Designing a minibinder against a Streptomyces Uma2 family endonuclease

The target is a Uma2 family endonuclease from Streptomyces, or possibly one domain of it.

Target sequence: MTVMAAHDPLHRGTHLLDTFLGLELPDGYRAELIEGEIHVSPPPDGDHEDLVYRVIAQVVANSATRMAFSGNKGLLLAEGDHVIPDITFVPHASRLFRGAPSWMEPDGVAMVVEVTSGRPDRDETVKRRLYSLSGIPLYLLADRGRSTLTLHSVPAGEDYKGRFTVAFGEPVPLPEPFAFDLDTAEFL

The target site includes a helix running through D50, Y53, R54, I56, A57, V60 and A61, and a strand from M67 to F69. Target H92 and the loop residues R66, R95, R98, E186 and L188 extend this surface. The binder is a helical protein of 67 residues.

Starting sequence: MTPKQKEYKRQKMQILNQLAAKFIEQYQQLGEEEDDDEIIEERHEELKEEYRSLVKQRTEKLKEAFQ

The two are predicted to dock like this:
């Protein structure tokens, strides 16, 4: 064969990844690569950011193990997905963020947090699967649309075995290494 | 919610956001300026104690003002 069609899935995947990594977005926009698709998100609203701040402040103040955090850390997940959780917590003593690439391997992450935009998030099931597959021990979902918090724990393949859901206003017991109750009275 | 409950909640939110933002900034700055884990730990404990005290003091004062 003198010429093969150049539509090789591997070449498409490489082109897609290169396109993703080279994206230029308006200020405040984020891109994630999820299940072979580029997802672009607008800047979050103020209510989203206030919830993020309240979670960060409580963890920093109350966690039994001192945590470092980022609201902007890219994670390279198990199937090559590139995700930016709303918050990533790592033990401070691990020094995991220091020298890490833009898209960091998830090993050593203690918890990730997602705060929804206030509308149903069709990608939540996908993200939950990806976090579990990557062995992230804790995944906290603040669902603004349902006014609920769900703590997922005990990753086991494609899903978490543990699930604890409360309405906003009720505390969320965070296990080790955090070992404190997240106060959600102000999440209403 | 009543108008009074709404206003209480709005003001409480403002206080908590201001205190949280300042505490987070101080915590981040500490991690950027210091390499000694024992010093960071000691100063972090001081920041946590100050933050907790301010939250308690300001929210109790606000609660009393709305009673």

All structures here are computed, as is every verdict on whether binding rises, falls or holds; nothing is measured. Each variant makes substitutions in the binder and is compared with the best design so far.

1. I24E+R52Q changes both binder helices. I24, in helix 1, rests against target Y53, I56, A57 and F69, while R52, in helix 2, hydrogen-bonds to target N62 and the A61 backbone. The variant scores far below the start and is dropped. No reliable bound structure emerges. Burying a charge in a hydrophobic patch is a likely cost, though the two substitutions cannot be judged separately.

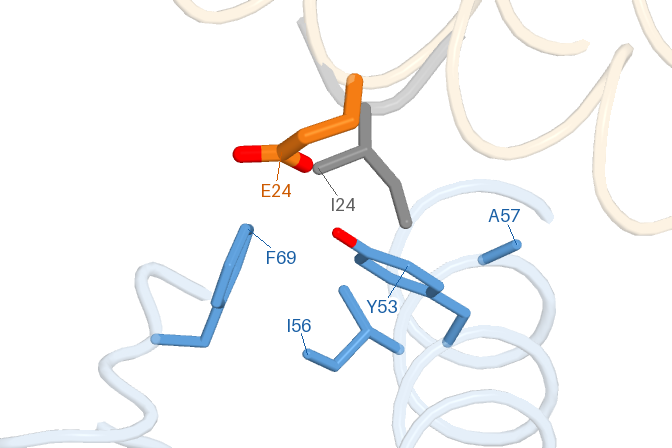
I24E overlaid on the earlier pose, with the old side chain gray, the new one orange, and target Y53, I56, A57 and F69 blue. Each close-up shows one of several predicted models, with close polar atoms joined by dashes; the text goes by what most predictions agree on, which may be fewer bonds.

2. F23P+E41D replaces a helix 1 ring lying on target A57, V60 and A61, and shortens a helix 2 side chain salt-bridged to target R66. The pair greatly underperforms in silico, and its placement is uncertain. Proline probably disturbs the helix as well as removing the ring, and aspartate may add to the loss.

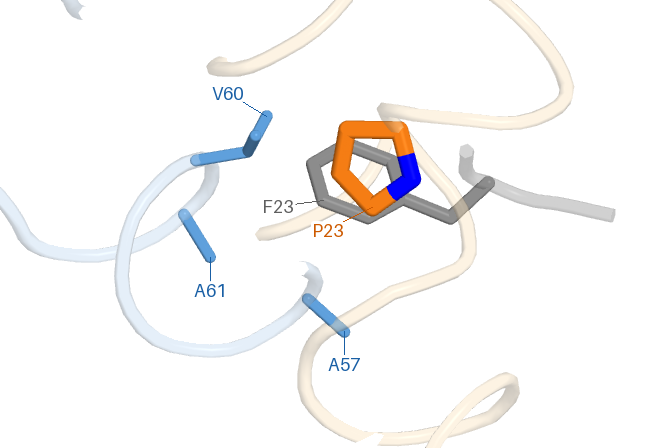
F23P on the earlier pose, beside target A57, V60 and A61.

3. Y27I+K48F alters Y27 in helix 1, which touches target V60, R66 and F69 and hydrogen-bonds to the M67 backbone, and K48 in helix 2, which touches target A61. This is a much poorer predicted binder, with no dependable pose. Isoleucine cannot supply tyrosine's hydrogen bond, but the bulky phenylalanine could also be responsible.

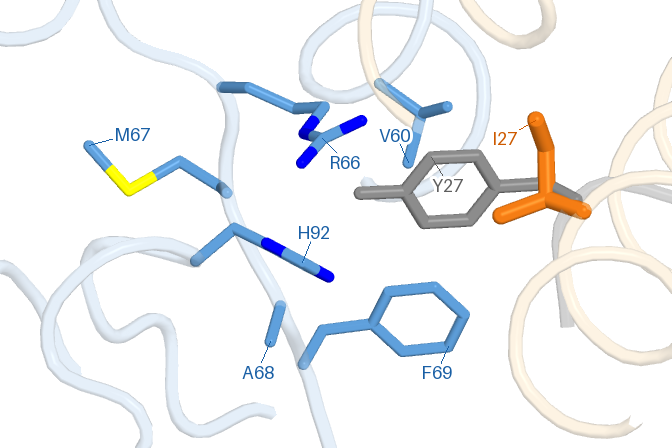
Y27I on the earlier pose, with target V60, R66, M67 and F69.

4. A21R lengthens a helix 1 residue that has no steady contact with the target. The variant outperforms the start in silico and becomes the best design so far. R21 forms a salt bridge with target D50 and lies against target Y53, while binder M13 gains contact with target E186. Arginine apparently reaches an acidic and aromatic surface that alanine cannot.

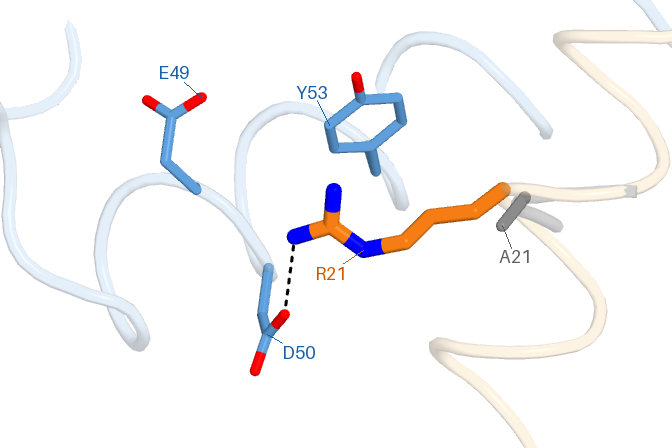
A21R near target E49, D50 and Y53.

5. I24F+E41V puts a ring where isoleucine meets target Y53, I56, A57 and F69, and replaces E41, which now has no consistent target partner. The result is far inferior by the score and cannot be placed with confidence. Phenylalanine may be too large for the patch, and valine, a poor helix former, may unsettle helix 2.

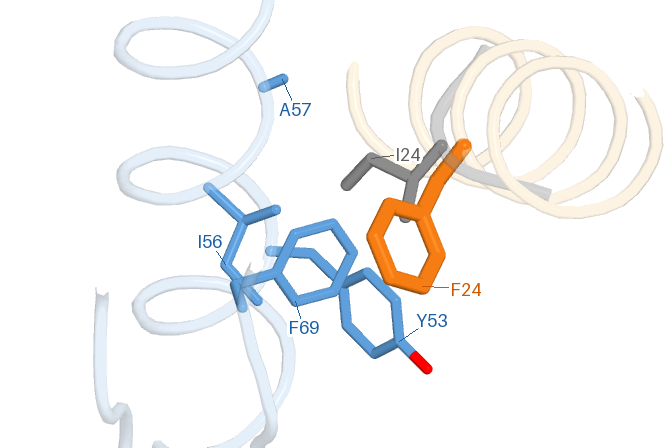
I24F on the earlier pose, among target Y53, I56, A57 and F69.

6. N17P+F23V makes two substitutions in helix 1. N17 hydrogen-bonds to target D50 and R54, and F23 covers target A57, V60 and A61. Together they are predicted to diminish binding sharply, and the new contacts are uncertain. Proline may distort the helix, while valine offers less packing surface than phenylalanine.

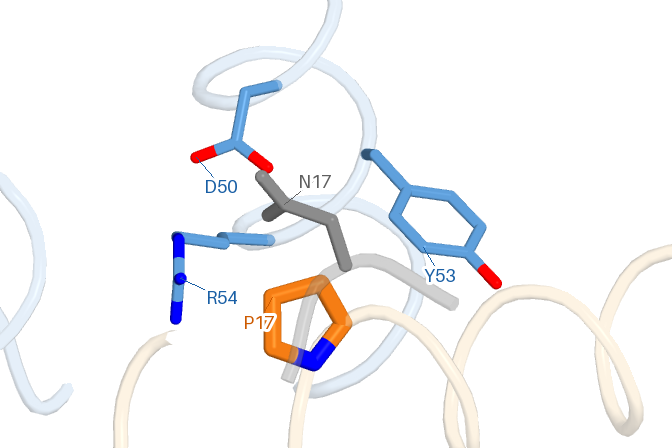
N17P with target D50, Y53 and R54.

7. I40Y changes a helix 2 residue that leans on target R66. The variant scores about level with the best design so far, so I40 stays. Tyrosine keeps the contact and adds a hydrogen bond to target R66. Such a bond may do little more than replace one to water.

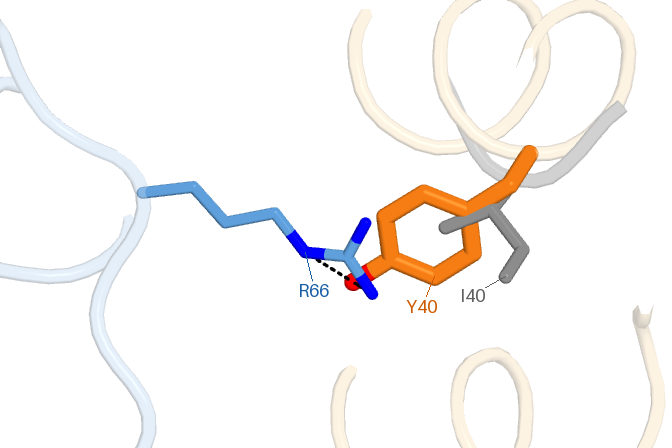
I40Y beside target R66.

8. N17E swaps the amide that bonds to target D50 and R54 for a longer, acidic side chain. It underperforms by a wide margin in silico, leaving no trustworthy pose. Glutamate could in principle pair with target R54, but it cannot donate a hydrogen bond as asparagine does, and it probably repels target D50.

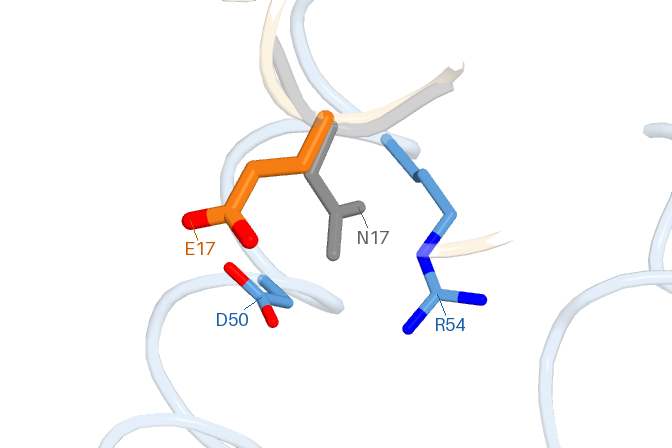
N17E on the earlier pose, near target D50 and R54.

9. I24V trims one carbon from the side chain facing target Y53, I56, A57 and F69. It is predicted to boost binding greatly and is carried forward with A21R. Valine retains these partners, while binder L16 and A20 now reach target R54, and binder Y51 meets target A61. A smaller hydrophobic residue may let the helices settle more snugly on the target.

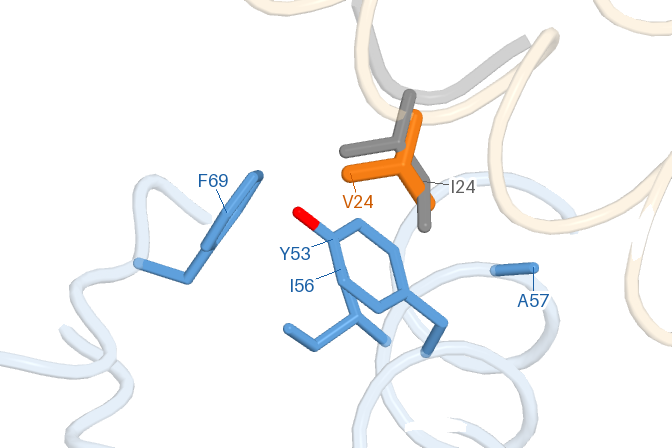
I24V against target Y53, I56, A57 and F69.

10. Y27L replaces the tyrosine that touches target V60 and F69 and bonds to the M67 backbone. The variant scores far below the best design so far. Leucine still touches both side chains but loses the hydrogen bond. Elsewhere, binder A20 gains target Y53 and binder F23 loses target A61. Hydrophobic contact alone seems insufficient at position 27.

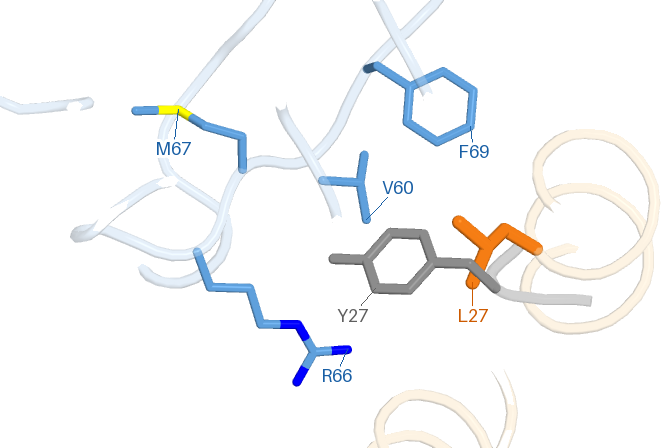
Y27L with target V60, R66, M67 and F69.

11. Y27W puts a larger aromatic group in place of the same tyrosine, next to target V60, M67 and F69. It is a far poorer predicted binder and yields no convincing complex. Tryptophan can donate a hydrogen bond, but its shape probably cannot reproduce the placement of tyrosine's ring and hydroxyl.

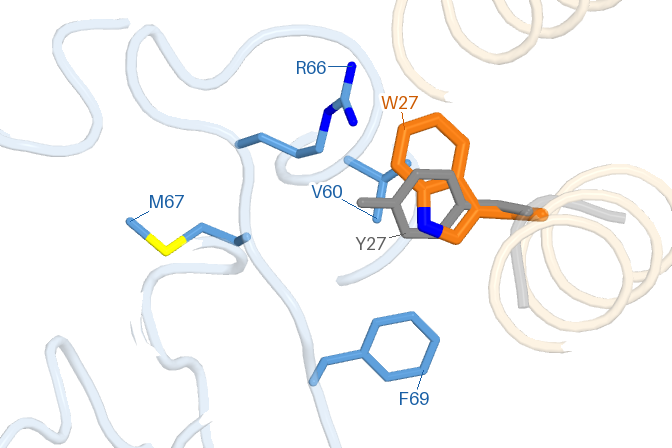
Y27W on the earlier pose, with target V60, R66, M67 and F69.

12. L30I changes the branching of a helix 1 residue with no lasting target contact. The variant is superior by the score and is kept. I30 has no steady partner either, but binder Q28 gains a hydrogen bond to the target F69 backbone. In the binder's loop, D35 bonds through its backbone to target R95 and forms a salt bridge with target R98, while binder R52 loses its bond to target N62. The effect appears indirect, and the contacts do not show how it arises.

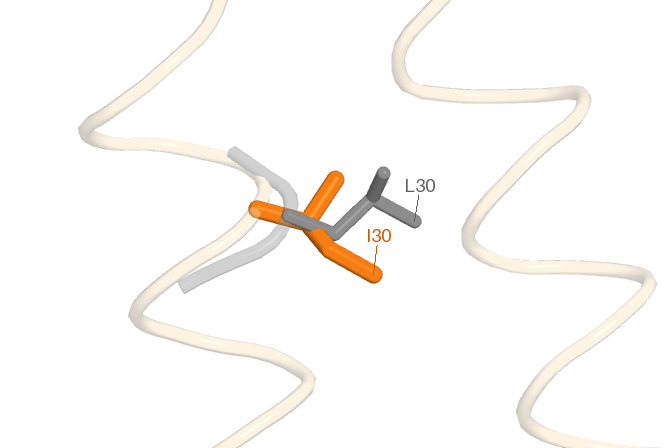
L30I, with no target residue close enough to draw.

13. M13Q+G31L alters two distant points on helix 1. M13 rests on target E186 and L188, and G31 only grazes target R98. The pair outperforms the best design so far in silico, and both are retained. Q13 preserves the packing and adds hydrogen bonds to target R54 and to the side chain and backbone of target E186. L31 reaches target A68 and H92. Binder Y27 and I40 regain target R66, binder D37 trades target R66 and H92 for a salt bridge with target R95, and binder Q28 loses its new hydrogen bond. The benefit could come from glutamine's polar bonds, leucine's added surface or both.

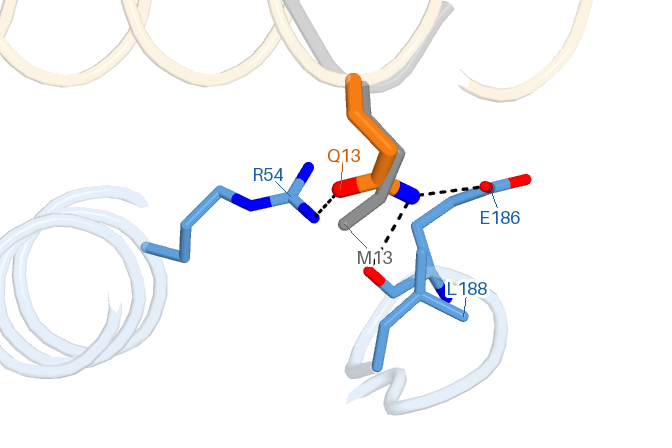
M13Q with target R54, E186 and L188.

14. Y27R introduces a positive charge where tyrosine contacts target V60, R66 and F69 and the M67 backbone. Predicted binding diminishes steeply, and the binder has no well-defined placement. Arginine lacks the aromatic ring and may be repelled by target R66.

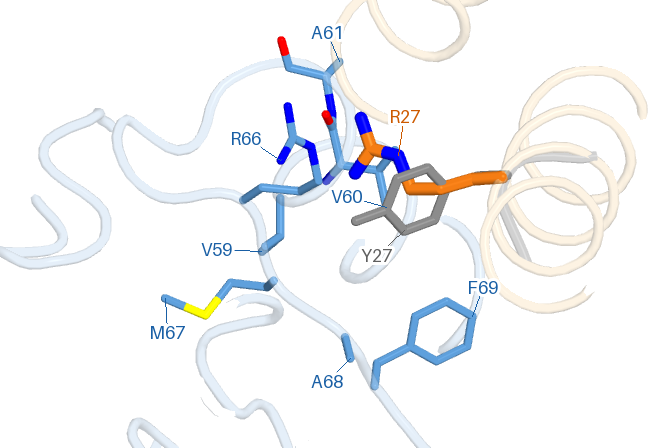
Y27R on the earlier pose, near target V60, R66, M67 and F69.

15. E41Y replaces the helix 2 glutamate, which in this design again forms a salt bridge with target R66. Predicted binding is essentially unchanged, and E41 stays. Tyrosine merely brushes that arginine, suggesting that the salt bridge contributes little.

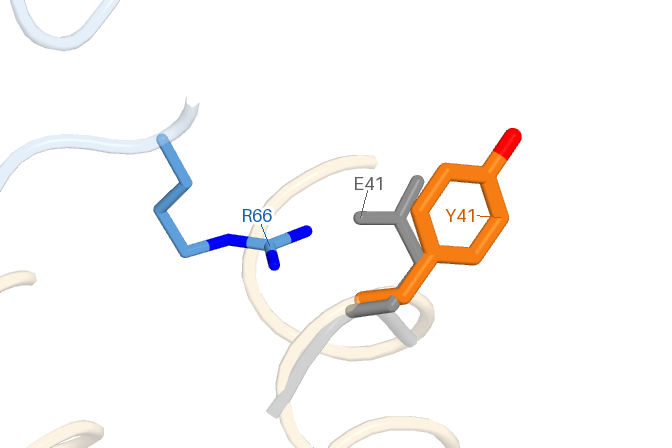
E41Y beside target R66.

The best design overall is M13Q+A21R+I24V+L30I+G31L. It scores far above the start, and its interface is predicted with confidence.

Final sequence: MTPKQKEYKRQKQQILNQLARKFVEQYQQILEEEDDDEIIEERHEELKEEYRSLVKQRTEKLKEAFQ

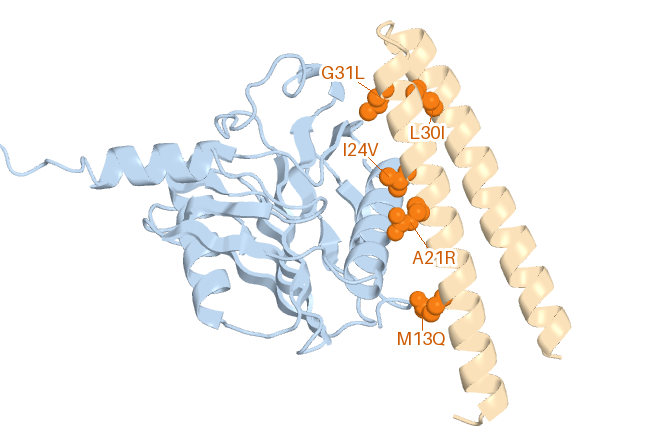
The final complex, with the target pale blue, the binder pale orange and the side chains that differ from the start as orange spheres.

The predictions favor an interface carried mainly by binder helix 1, with F23, V24 and Y27 at its center. Position 24 suits a compact hydrophobic side chain against target Y53, I56, A57 and F69, with valine preferred to isoleucine. Position 27 favors tyrosine, probably because it combines ring packing with a hydrogen bond to the target M67 backbone. F23 covers target A57, V60 and A61 and seems worth keeping, although its replacements come only in pairs of substitutions.

Around this center, the predictions favor asparagine at binder position 17 and arginine at 21, near target D50 and Y53, though R21 keeps only its packing on target Y53 in the final model. They also favor isoleucine at 30, and glutamine at 13 together with leucine at 31. Positions 40 and 41, near target R66, tolerate tyrosine without gain. They argue against glutamate at 17 and against leucine, tryptophan or arginine at 27. On the weaker evidence of paired substitutions, they also disfavor proline within helix 1, isoleucine at 27, and an acidic or bulky side chain at 24.